Our target was the SRCR domain of human neurotrypsin, a serine protease of the nervous system. The site on it combined a pair of strands and the turn between them with short helical stretches and neighbouring loops.

Here is the target sequence: VRLMDGENKKEGRVEVFINGQWGTICDDGWTDKDAAVICRQLGYKGPARARTMAYFGEGKGPIHVDNVKCTGNERSLADCIKQDIGRHNCRHSEDAGVICDY

And here is the starting design, a minibinder of 79 residues: NHHHSSEEVEEERQRRLLNRFWHLVLKAEAAANAGDAVEIKRYRAQMKKLAKQIKNPKYKKNIAISFEYVDEKLAELLQ

Structure prediction before any mutation:
């Protein structure tokens, strides 16, 4: 997991390494609970906020994940409920982002 | 149930194996971020077992790249 195109390292478009490629997450159902898991997974301990509608710009790789539904307590994205990898009906104008330690 | 061919059953099994493999990569990365080399190695071993069951050759390159990614995370942690 990495954050791209933010003003600093604590924010950006969420990208995940799946199937040998960096790709994005669709913002369908994307909430602060999901952001909390991403930010905590990256070592940030403060408050987390979700961003939608490609707030940090559009990615270029595949859209790997859609409909992520974390409780907020998961150790990583791997443990969150989500659609099967690669299943989505999204465009990069819907790429999800986070702001960590805001 | 009555309309599923043996080809459809095997394709579904292969899809599930791939999804599990990709989740193991995510888990290994999370273990690396937590500083847990033992967990990375455990997930890597599970990746190896699953990779032997993934028969479609079109994924061979991406599986190899995934092992390289996990091995880089382990090496970064141990340096």
């Amino acid at each position: 997991v990495r954050l791209m195109d933010g003003e600093n390292k604590k924010e950006g478009r969420v990208e995940v390494f799946i199937n040998g490629q960096w790709g994005t997450i669709c913002d369908d159902g994307w909430t602060d609970k999901d952001a909390a898991v991403i930010c905590r997974q990256l070592g940030y301990k403060g408050p987390a906020r979700a961003r939608t509608m490609a707030y940090f710009g559009e990615g270029k790789g595949p859209i790997h994940v859609d409909n992520v539904k974390c409780t907020g307590n998961e150790r990583s994205l791997a443990d969150c409920i989500k659609q099967d990898i690669g299943r989505h009906n999204c465009r990069h104008s819907e790429d999800a982002g986070v702001i960590c330690d805001y | 149930n009555h309309h599923h061919s043996s080809e459809e059953v095997e394709e579904e099994r292969q899809r599930r194996l791939l999804n599990r493999f990709w989740h193991l990569v995510l888990k290994a990365e999370a273990a690396a971020n937590a500083g847990d080399a033992v967990e990375i190695k455990r997930y890597r071993a599970q990746m190896k077992k699953l990779a032997k069951q993934i028969k479609n050759p079109k994924y061979k390159k991406n599986i190899a790249i995934s092992f390289e990614y996990v091995d880089e995370k382990l090496a970064e942690l141990l340096q």

The binder met the target with its first and third helices. The first ran past target Ile85, Ala78 and Ile18 toward Val1 and Gln41, while the third lay against the target's stretch from Phe17 to Trp22. Every substitution was in the binder, and each variant was built on and compared with the best design so far, the incumbent. All the structures and binding effects I describe were computed, and it would take experiments to confirm them.

## Variant 1: position 25

We began with tryptophan in place of Val25, in the first helix, and it scored far below the starting design. The valine had only grazed target Phe17, and with tryptophan the binder could not be placed reliably. Perhaps there was no room for so large a ring.

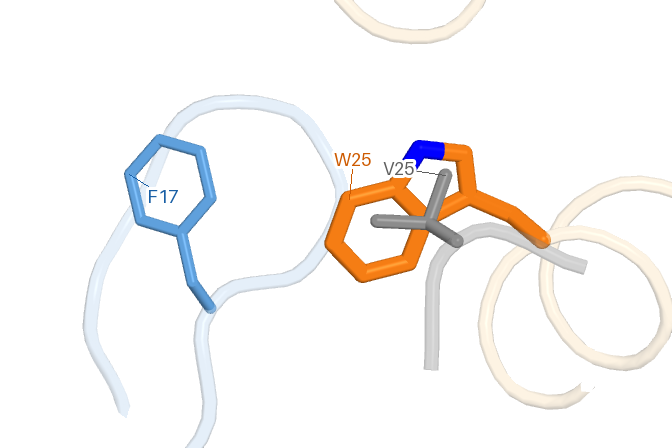
Tryptophan in place of Val25 near target Phe17, with the old side chain in gray, the new one in orange and the target's residues in blue. Dashes in these pictures mark polar contacts in a single prediction; the text follows the consensus of the predictions, so the two can differ.

## Variant 2: position 19

Tryptophan in place of the binder's Asn19 scored about level with the start, which remained the incumbent. The asparagine, in the first helix, had hydrogen-bonded to the backbone of target Ile85, whereas tryptophan merely brushed target Asp84 and Ile85. So in this setting, the bond could go at little apparent cost.

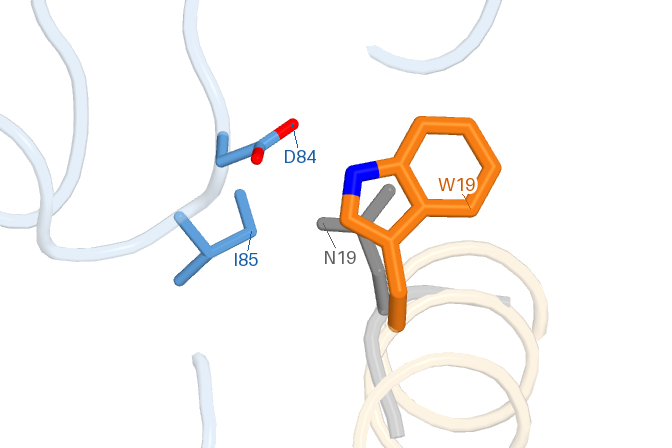
Tryptophan in place of binder Asn19, beside target Asp84 and Ile85.

## Variant 3: position 27

With tyrosine in place of Lys27, predicted binding was essentially unchanged. Like the lysine, the tyrosine rested against target Ala78, and it added a hydrogen bond to target Asp79. Along the same helix, binder Asn19 lost its backbone bond. An added contact brought no net benefit, and the lysine stayed.

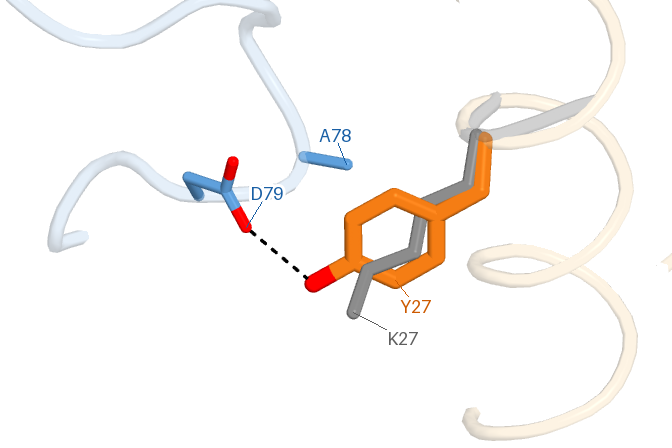
Tyrosine in place of Lys27, with target Ala78 and Asp79.

## Variant 4: position 23

Glutamate in place of His23 was predicted to be damaging. From the first helix, the histidine had touched target Ala78, Lys82 and Ile85 and hydrogen-bonded to that lysine. Glutamate formed a salt bridge with the lysine but let go of the other two residues. My reading is that the charge pair did not repay the lost nonpolar contact.

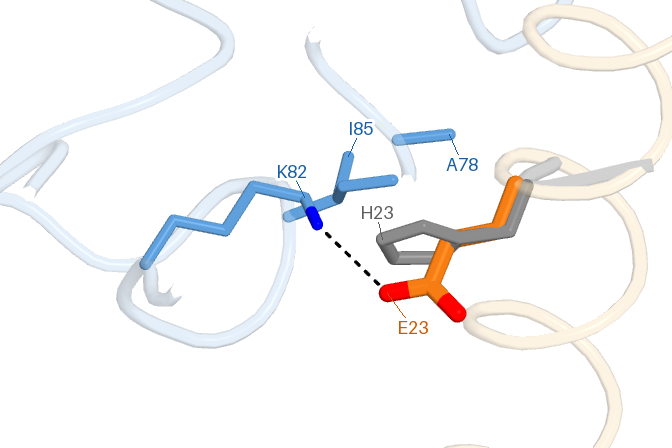
Glutamate in place of His23, among target Ala78, Lys82 and Ile85.

## Variant 5: position 22

Next came asparagine in place of the binder's Trp22, which scored above the start and became the incumbent. The tryptophan, in the first helix, had leaned on target Ile18, Asn19 and Ile85. Asparagine kept the first two contacts and added a hydrogen bond to the backbone of target Asn19.

Elsewhere, binder Ser66 gained a bond to the backbone of target Gly20, although binder His23 and Asn62 each lost a hydrogen bond. A small amide may have let both helices settle better against the target's turn.

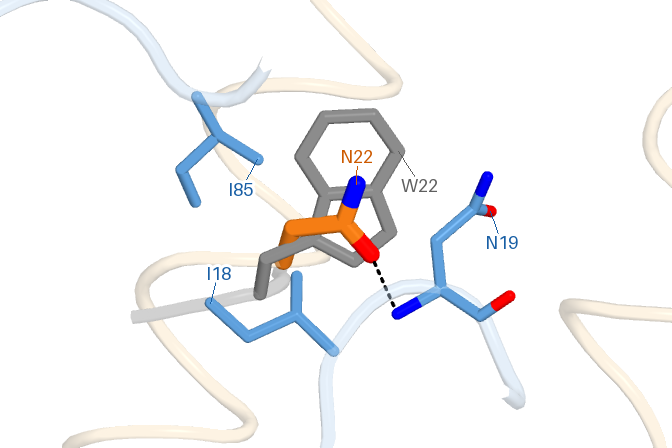
Asparagine in place of binder Trp22, with target Ile18, Asn19 and Ile85.

## Variant 6: position 65

Leucine in place of Ile65, in the third helix, was predicted to be tolerated, with no real gain, and was not kept. Isoleucine had covered target Phe17 and Gly20, but leucine, which branches farther from the backbone, reached only the glycine. Two bonds to the target's backbone also disappeared elsewhere, so the contacts did not readily explain the even result.

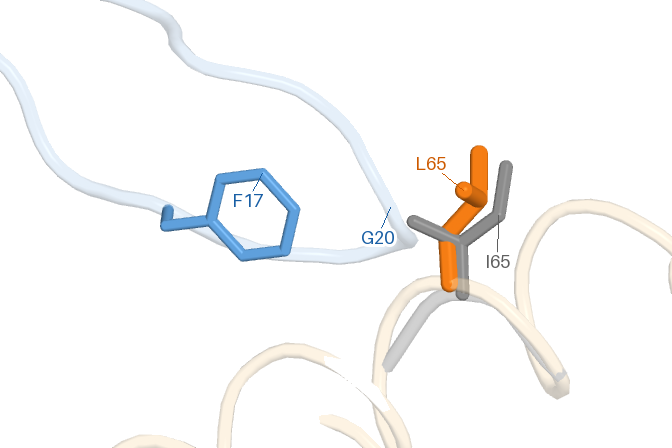
Leucine in place of Ile65, next to target Phe17 and Gly20.

## Variant 7: positions 1, 26 and 62

This variant combined serine in place of Asn1, arginine in place of Leu26 and alanine in place of Asn62, and it was expected to be a weaker binder than the incumbent. Position 1 had no lasting contact either way. Leucine had sat against the nonpolar target residues Ile18 and Ala78; arginine kept only the first and brought its positive charge near target Lys82. Alanine still touched target Asn19 but could not bond to its backbone. Either the repulsion or the missing bond could have contributed.

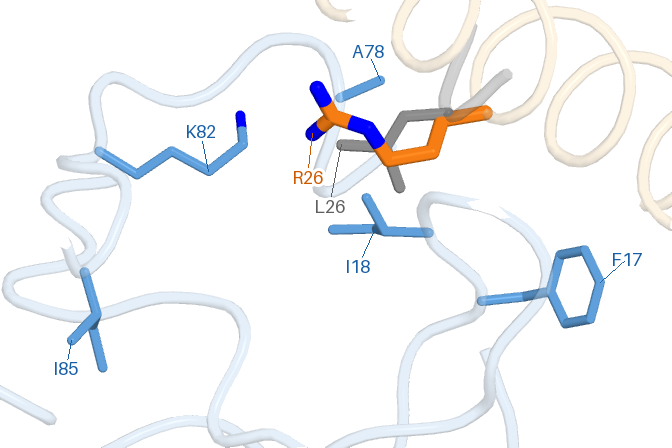
Arginine in place of Leu26, with target residues including Ile18, Ala78 and Lys82.

## Variant 8: positions 22, 23 and 69

Serine in place of Asn22, glutamate in place of His23 and tryptophan in place of Tyr69 together scored far below the incumbent. Serine hydrogen-bonded to target Asn19 but gave up the asparagine's packing and backbone bond. Glutamate again traded contact with target Ile85 for a salt bridge to target Lys82, while tryptophan preserved the tyrosine's contacts with target Phe17 and Trp22. The glutamate had already been unfavorable alone, but we cannot apportion the loss here.

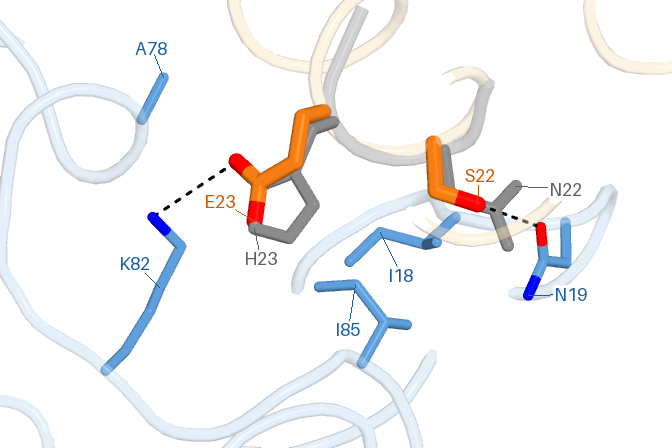
Serine in place of Asn22 and glutamate in place of His23, with target Ile18, Asn19, Ala78, Lys82 and Ile85.

## Variant 9: position 69

Methionine in place of Tyr69 was predicted to be severely damaging. The tyrosine, in the third helix, had lain against two aromatic target residues, Phe17 and Trp22, and methionine held only the phenylalanine. Binder Ile65 also came away from that ring, while the first helix gained contacts with it. A flexible chain was probably a poor replacement for a broad, flat face.

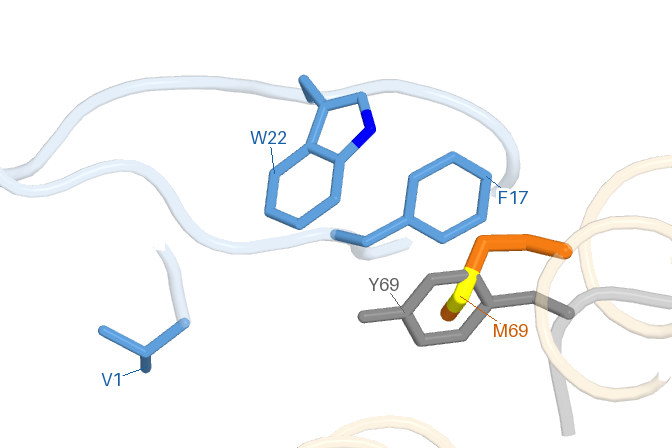
Methionine in place of Tyr69, with target Val1, Phe17 and Trp22.

## Variant 10: positions 22, 29 and 62

Here we had phenylalanine in place of Asn22, tyrosine in place of Glu29 and serine in place of Asn62, a combination far inferior by the score. All three original residues had bonded to the target's backbone, the glutamate at Val1 and both asparagines at Asn19. Disturbing those bonds together is a plausible cause, but the modelled complex was too uncertain to show new contacts.

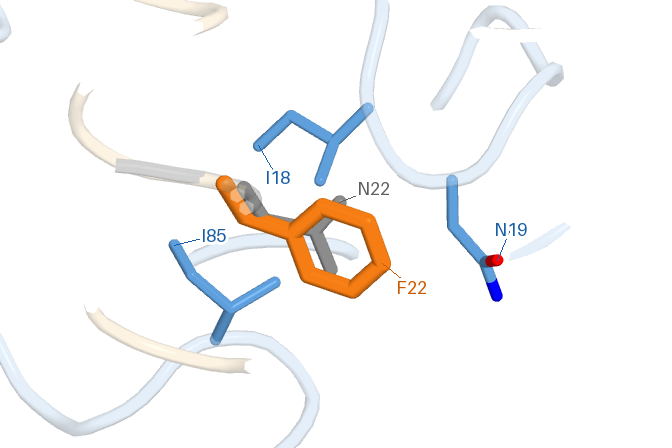
Phenylalanine in place of Asn22, near target Ile18, Asn19 and Ile85.

## Variant 11: positions 33, 62 and 66

With arginine in place of Asn33, methionine in place of Asn62 and asparagine in place of Ser66, the design scored below the incumbent. Arginine kept contact with target Gln41, bonded to its backbone and reached target Leu42. Methionine stayed against target Asn19 but lost the backbone bond. The new asparagine bonded to the target's backbone at Phe17, Asn19 and Gly20, where serine had reached only the glycine. Notice that the interface looked richer, so the contacts alone did not account for the decline.

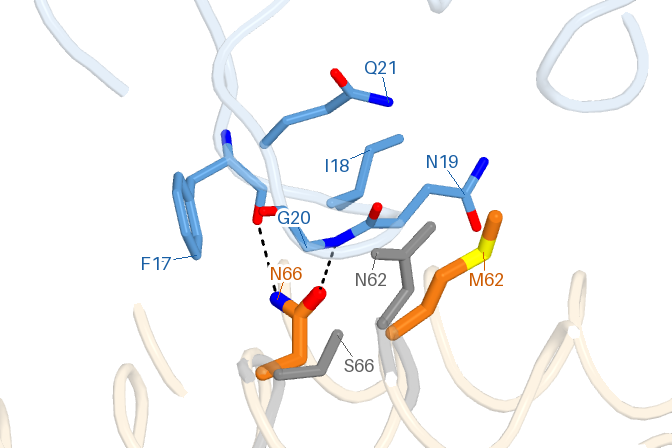
Asparagine in place of Ser66 and methionine in place of Asn62, along target Phe17 through Gln21.

## Variant 12: positions 27, 66 and 69

Tryptophan in place of Lys27, leucine in place of Ser66 and valine in place of Tyr69 gave what was expected to be a much weaker binder. No dependable arrangement of the complex emerged. The lysine had only skimmed target Ala78 and Asp79, so I would suspect the third helix, which lost both the hydroxyl that bonded to target Gly20 and the ring that met target Phe17 and Trp22. None of these substitutions was tested alone, however.

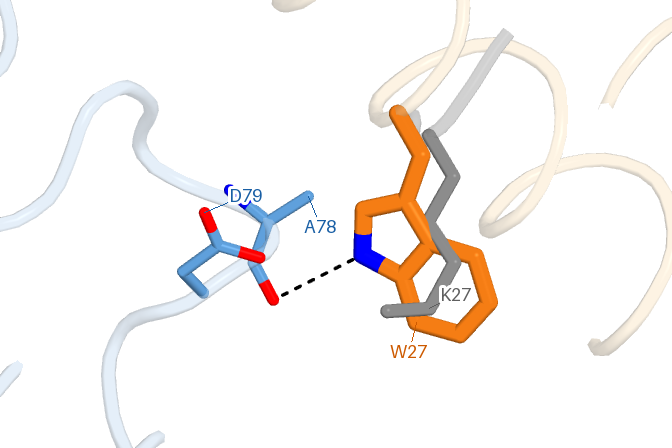
Tryptophan in place of Lys27, beside target Ala78 and Asp79.

## Variant 13: positions 19, 22 and 26

The first helix then received isoleucine in place of Asn19, leucine in place of Asn22 and tryptophan in place of Leu26, and the result scored far below the incumbent. Again the binder's position was unresolved. The asparagines had bonded to the target's backbone at Ile85 and Asn19, which hydrocarbon side chains cannot do, and tryptophan may have crowded the leucine's seat on target Ile18 and Ala78.

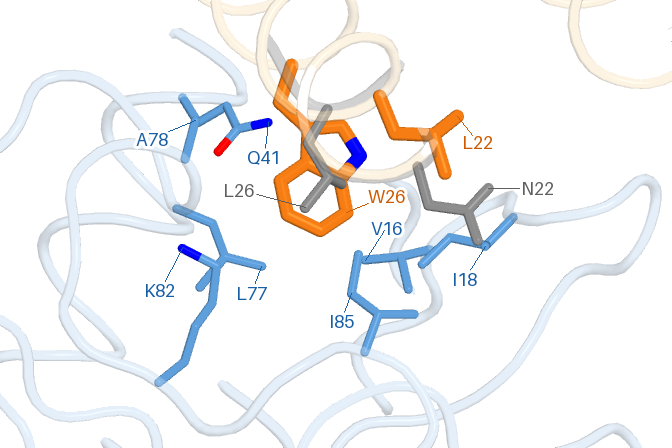
Tryptophan in place of Leu26 and leucine in place of Asn22, with target residues including Ile18, Ala78 and Ile85.

## Variant 14: position 66

Aspartate in place of Ser66 was predicted to be advantageous, and it joined Asn22 in the new incumbent. Serine had bonded to the backbone of target Gly20. Aspartate bonded to the backbone of both that glycine and target Asn19, and nestled against the latter.

A carboxylate is well suited to accepting hydrogen bonds from neighbouring backbone amides in a turn, which may explain the gain. It came even though binder Asn22 and Asn62 lost their own backbone bonds there, with Asn62 switching to the side chain of target Asn19.

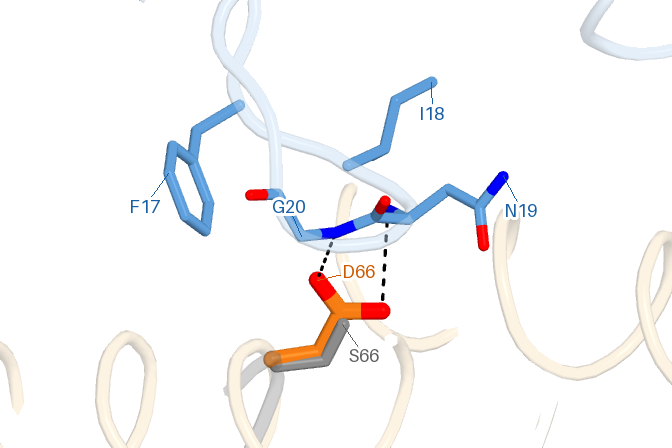
Aspartate in place of Ser66, with target Phe17, Ile18, Asn19 and Gly20.

## Variant 15: positions 37, 41 and 66

Valine in place of Ala37, methionine in place of Lys41 and alanine in place of Asp66 made a variant greatly inferior by the score. The first two sat in the second helix, without persistent target contact before or after. Alanine lost the aspartate's bonds to the turn and only just reached target Phe17, and binder Asn19 lost its hold on target Asp84 and Ile85. Removing the carboxylate was the likeliest cause, though effects on the binder's fold could not be excluded.

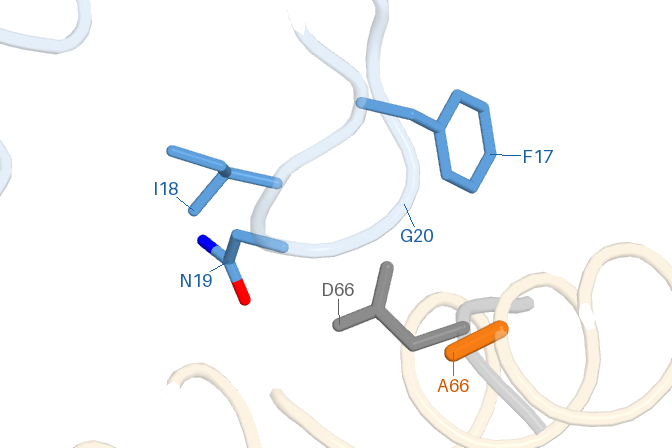
Alanine in place of Asp66, with target Phe17 through Gly20.

## Variant 16: positions 19, 33 and 70

Glutamine in place of the binder's Asn19, aspartate in place of Asn33 and isoleucine in place of Val70 were together superior by the score, and all were carried forward. Glutamine, one carbon longer, kept the contact with target Asp84 and the backbone bond to target Ile85, and also pressed against that isoleucine. Aspartate retained the interactions with target Gln41 and added a bond to the backbone of target Val1.

Position 70 stayed off the interface, while binder Glu29 gained a backbone bond to target Phe17. The first helix seemed better secured at both ends of the site, but no single substitution could be given the credit.

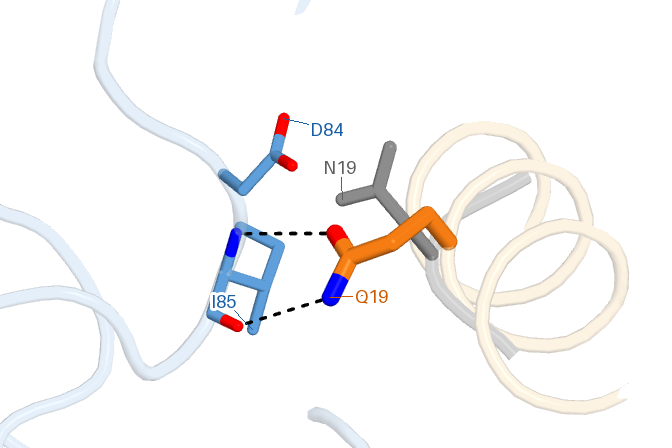
Glutamine in place of binder Asn19, beside target Asp84 and Ile85.

## Variant 17: position 69

With leucine in place of Tyr69, the design was expected to be a weaker binder than the new incumbent. Like methionine earlier, leucine kept the contact with target Phe17 and lost the one with target Trp22. Binder Glu29 also lost its bond to target Val1. Being hydrophobic was apparently not enough without the reach to span both rings.

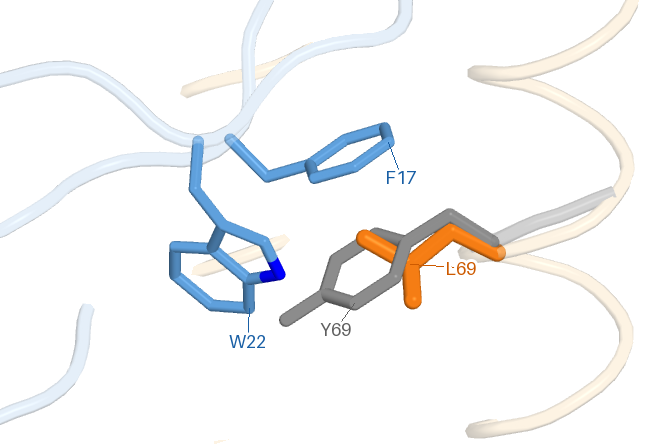
Leucine in place of Tyr69, with target Phe17 and Trp22.

## Variant 18: position 19

Histidine in place of Gln19 scored below the incumbent. Glutamine's packing and its bond to the backbone of target Ile85 gave way to a glancing contact with target Asp84. Recall that tryptophan had shed the equivalent bond without penalty in the starting design, so the loss here may have reflected glutamine's fuller packing or the changed surroundings.

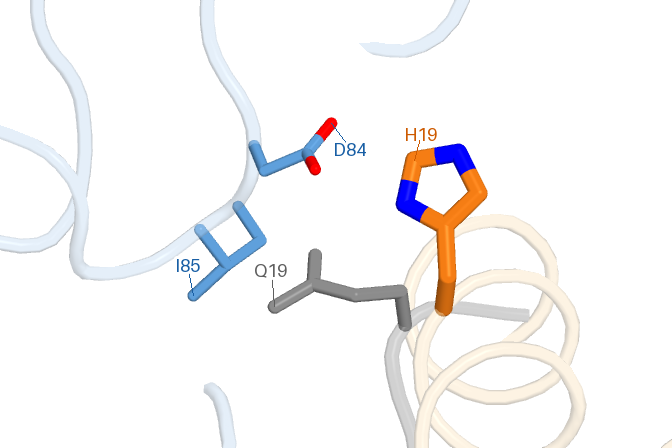
Histidine in place of Gln19, near target Asp84 and Ile85.

## The design and its target

The best design overall was variant 16, which scored far above the start. It carried glutamine in place of Asn19, asparagine in place of Trp22, aspartate in place of both Asn33 and Ser66, and isoleucine in place of Val70.

Here is its sequence: NHHHSSEEVEEERQRRLLQRFNHLVLKAEAAADAGDAVEIKRYRAQMKKLAKQIKNPKYKKNIAIDFEYIDEKLAELLQ

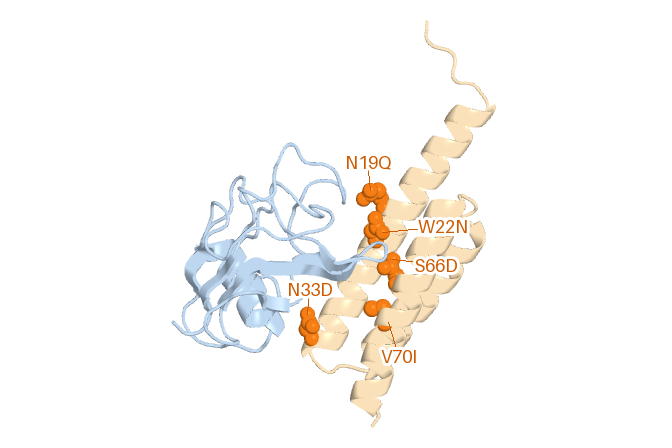
The whole final complex, with the target in pale blue, the binder in pale orange and the side chains that differ from the start as orange spheres.

So what did this target want from a binder? On the third helix, the predictions favored aspartate at 66, bonding to the backbone of target Asn19 and Gly20, and tyrosine at 69, spanning target Phe17 and Trp22. On the first helix, they favored a compact asparagine over tryptophan at 22. Those preferences rested on single substitutions.

With less direct evidence, they favored glutamine at 19 against target Ile85, leucine at 26 on target Ile18 and Ala78, acidic side chains at 29 and 33 to meet the backbone of target Val1, and asparagine at 62 beside target Asn19. Positions 27 and 65 allowed some latitude.

The predictions argued against great bulk at 25, glutamate at 23, histidine at 19 and aliphatic side chains at 69, and against combinations that put hydrophobic residues where polar ones had bonded to the target's exposed backbone.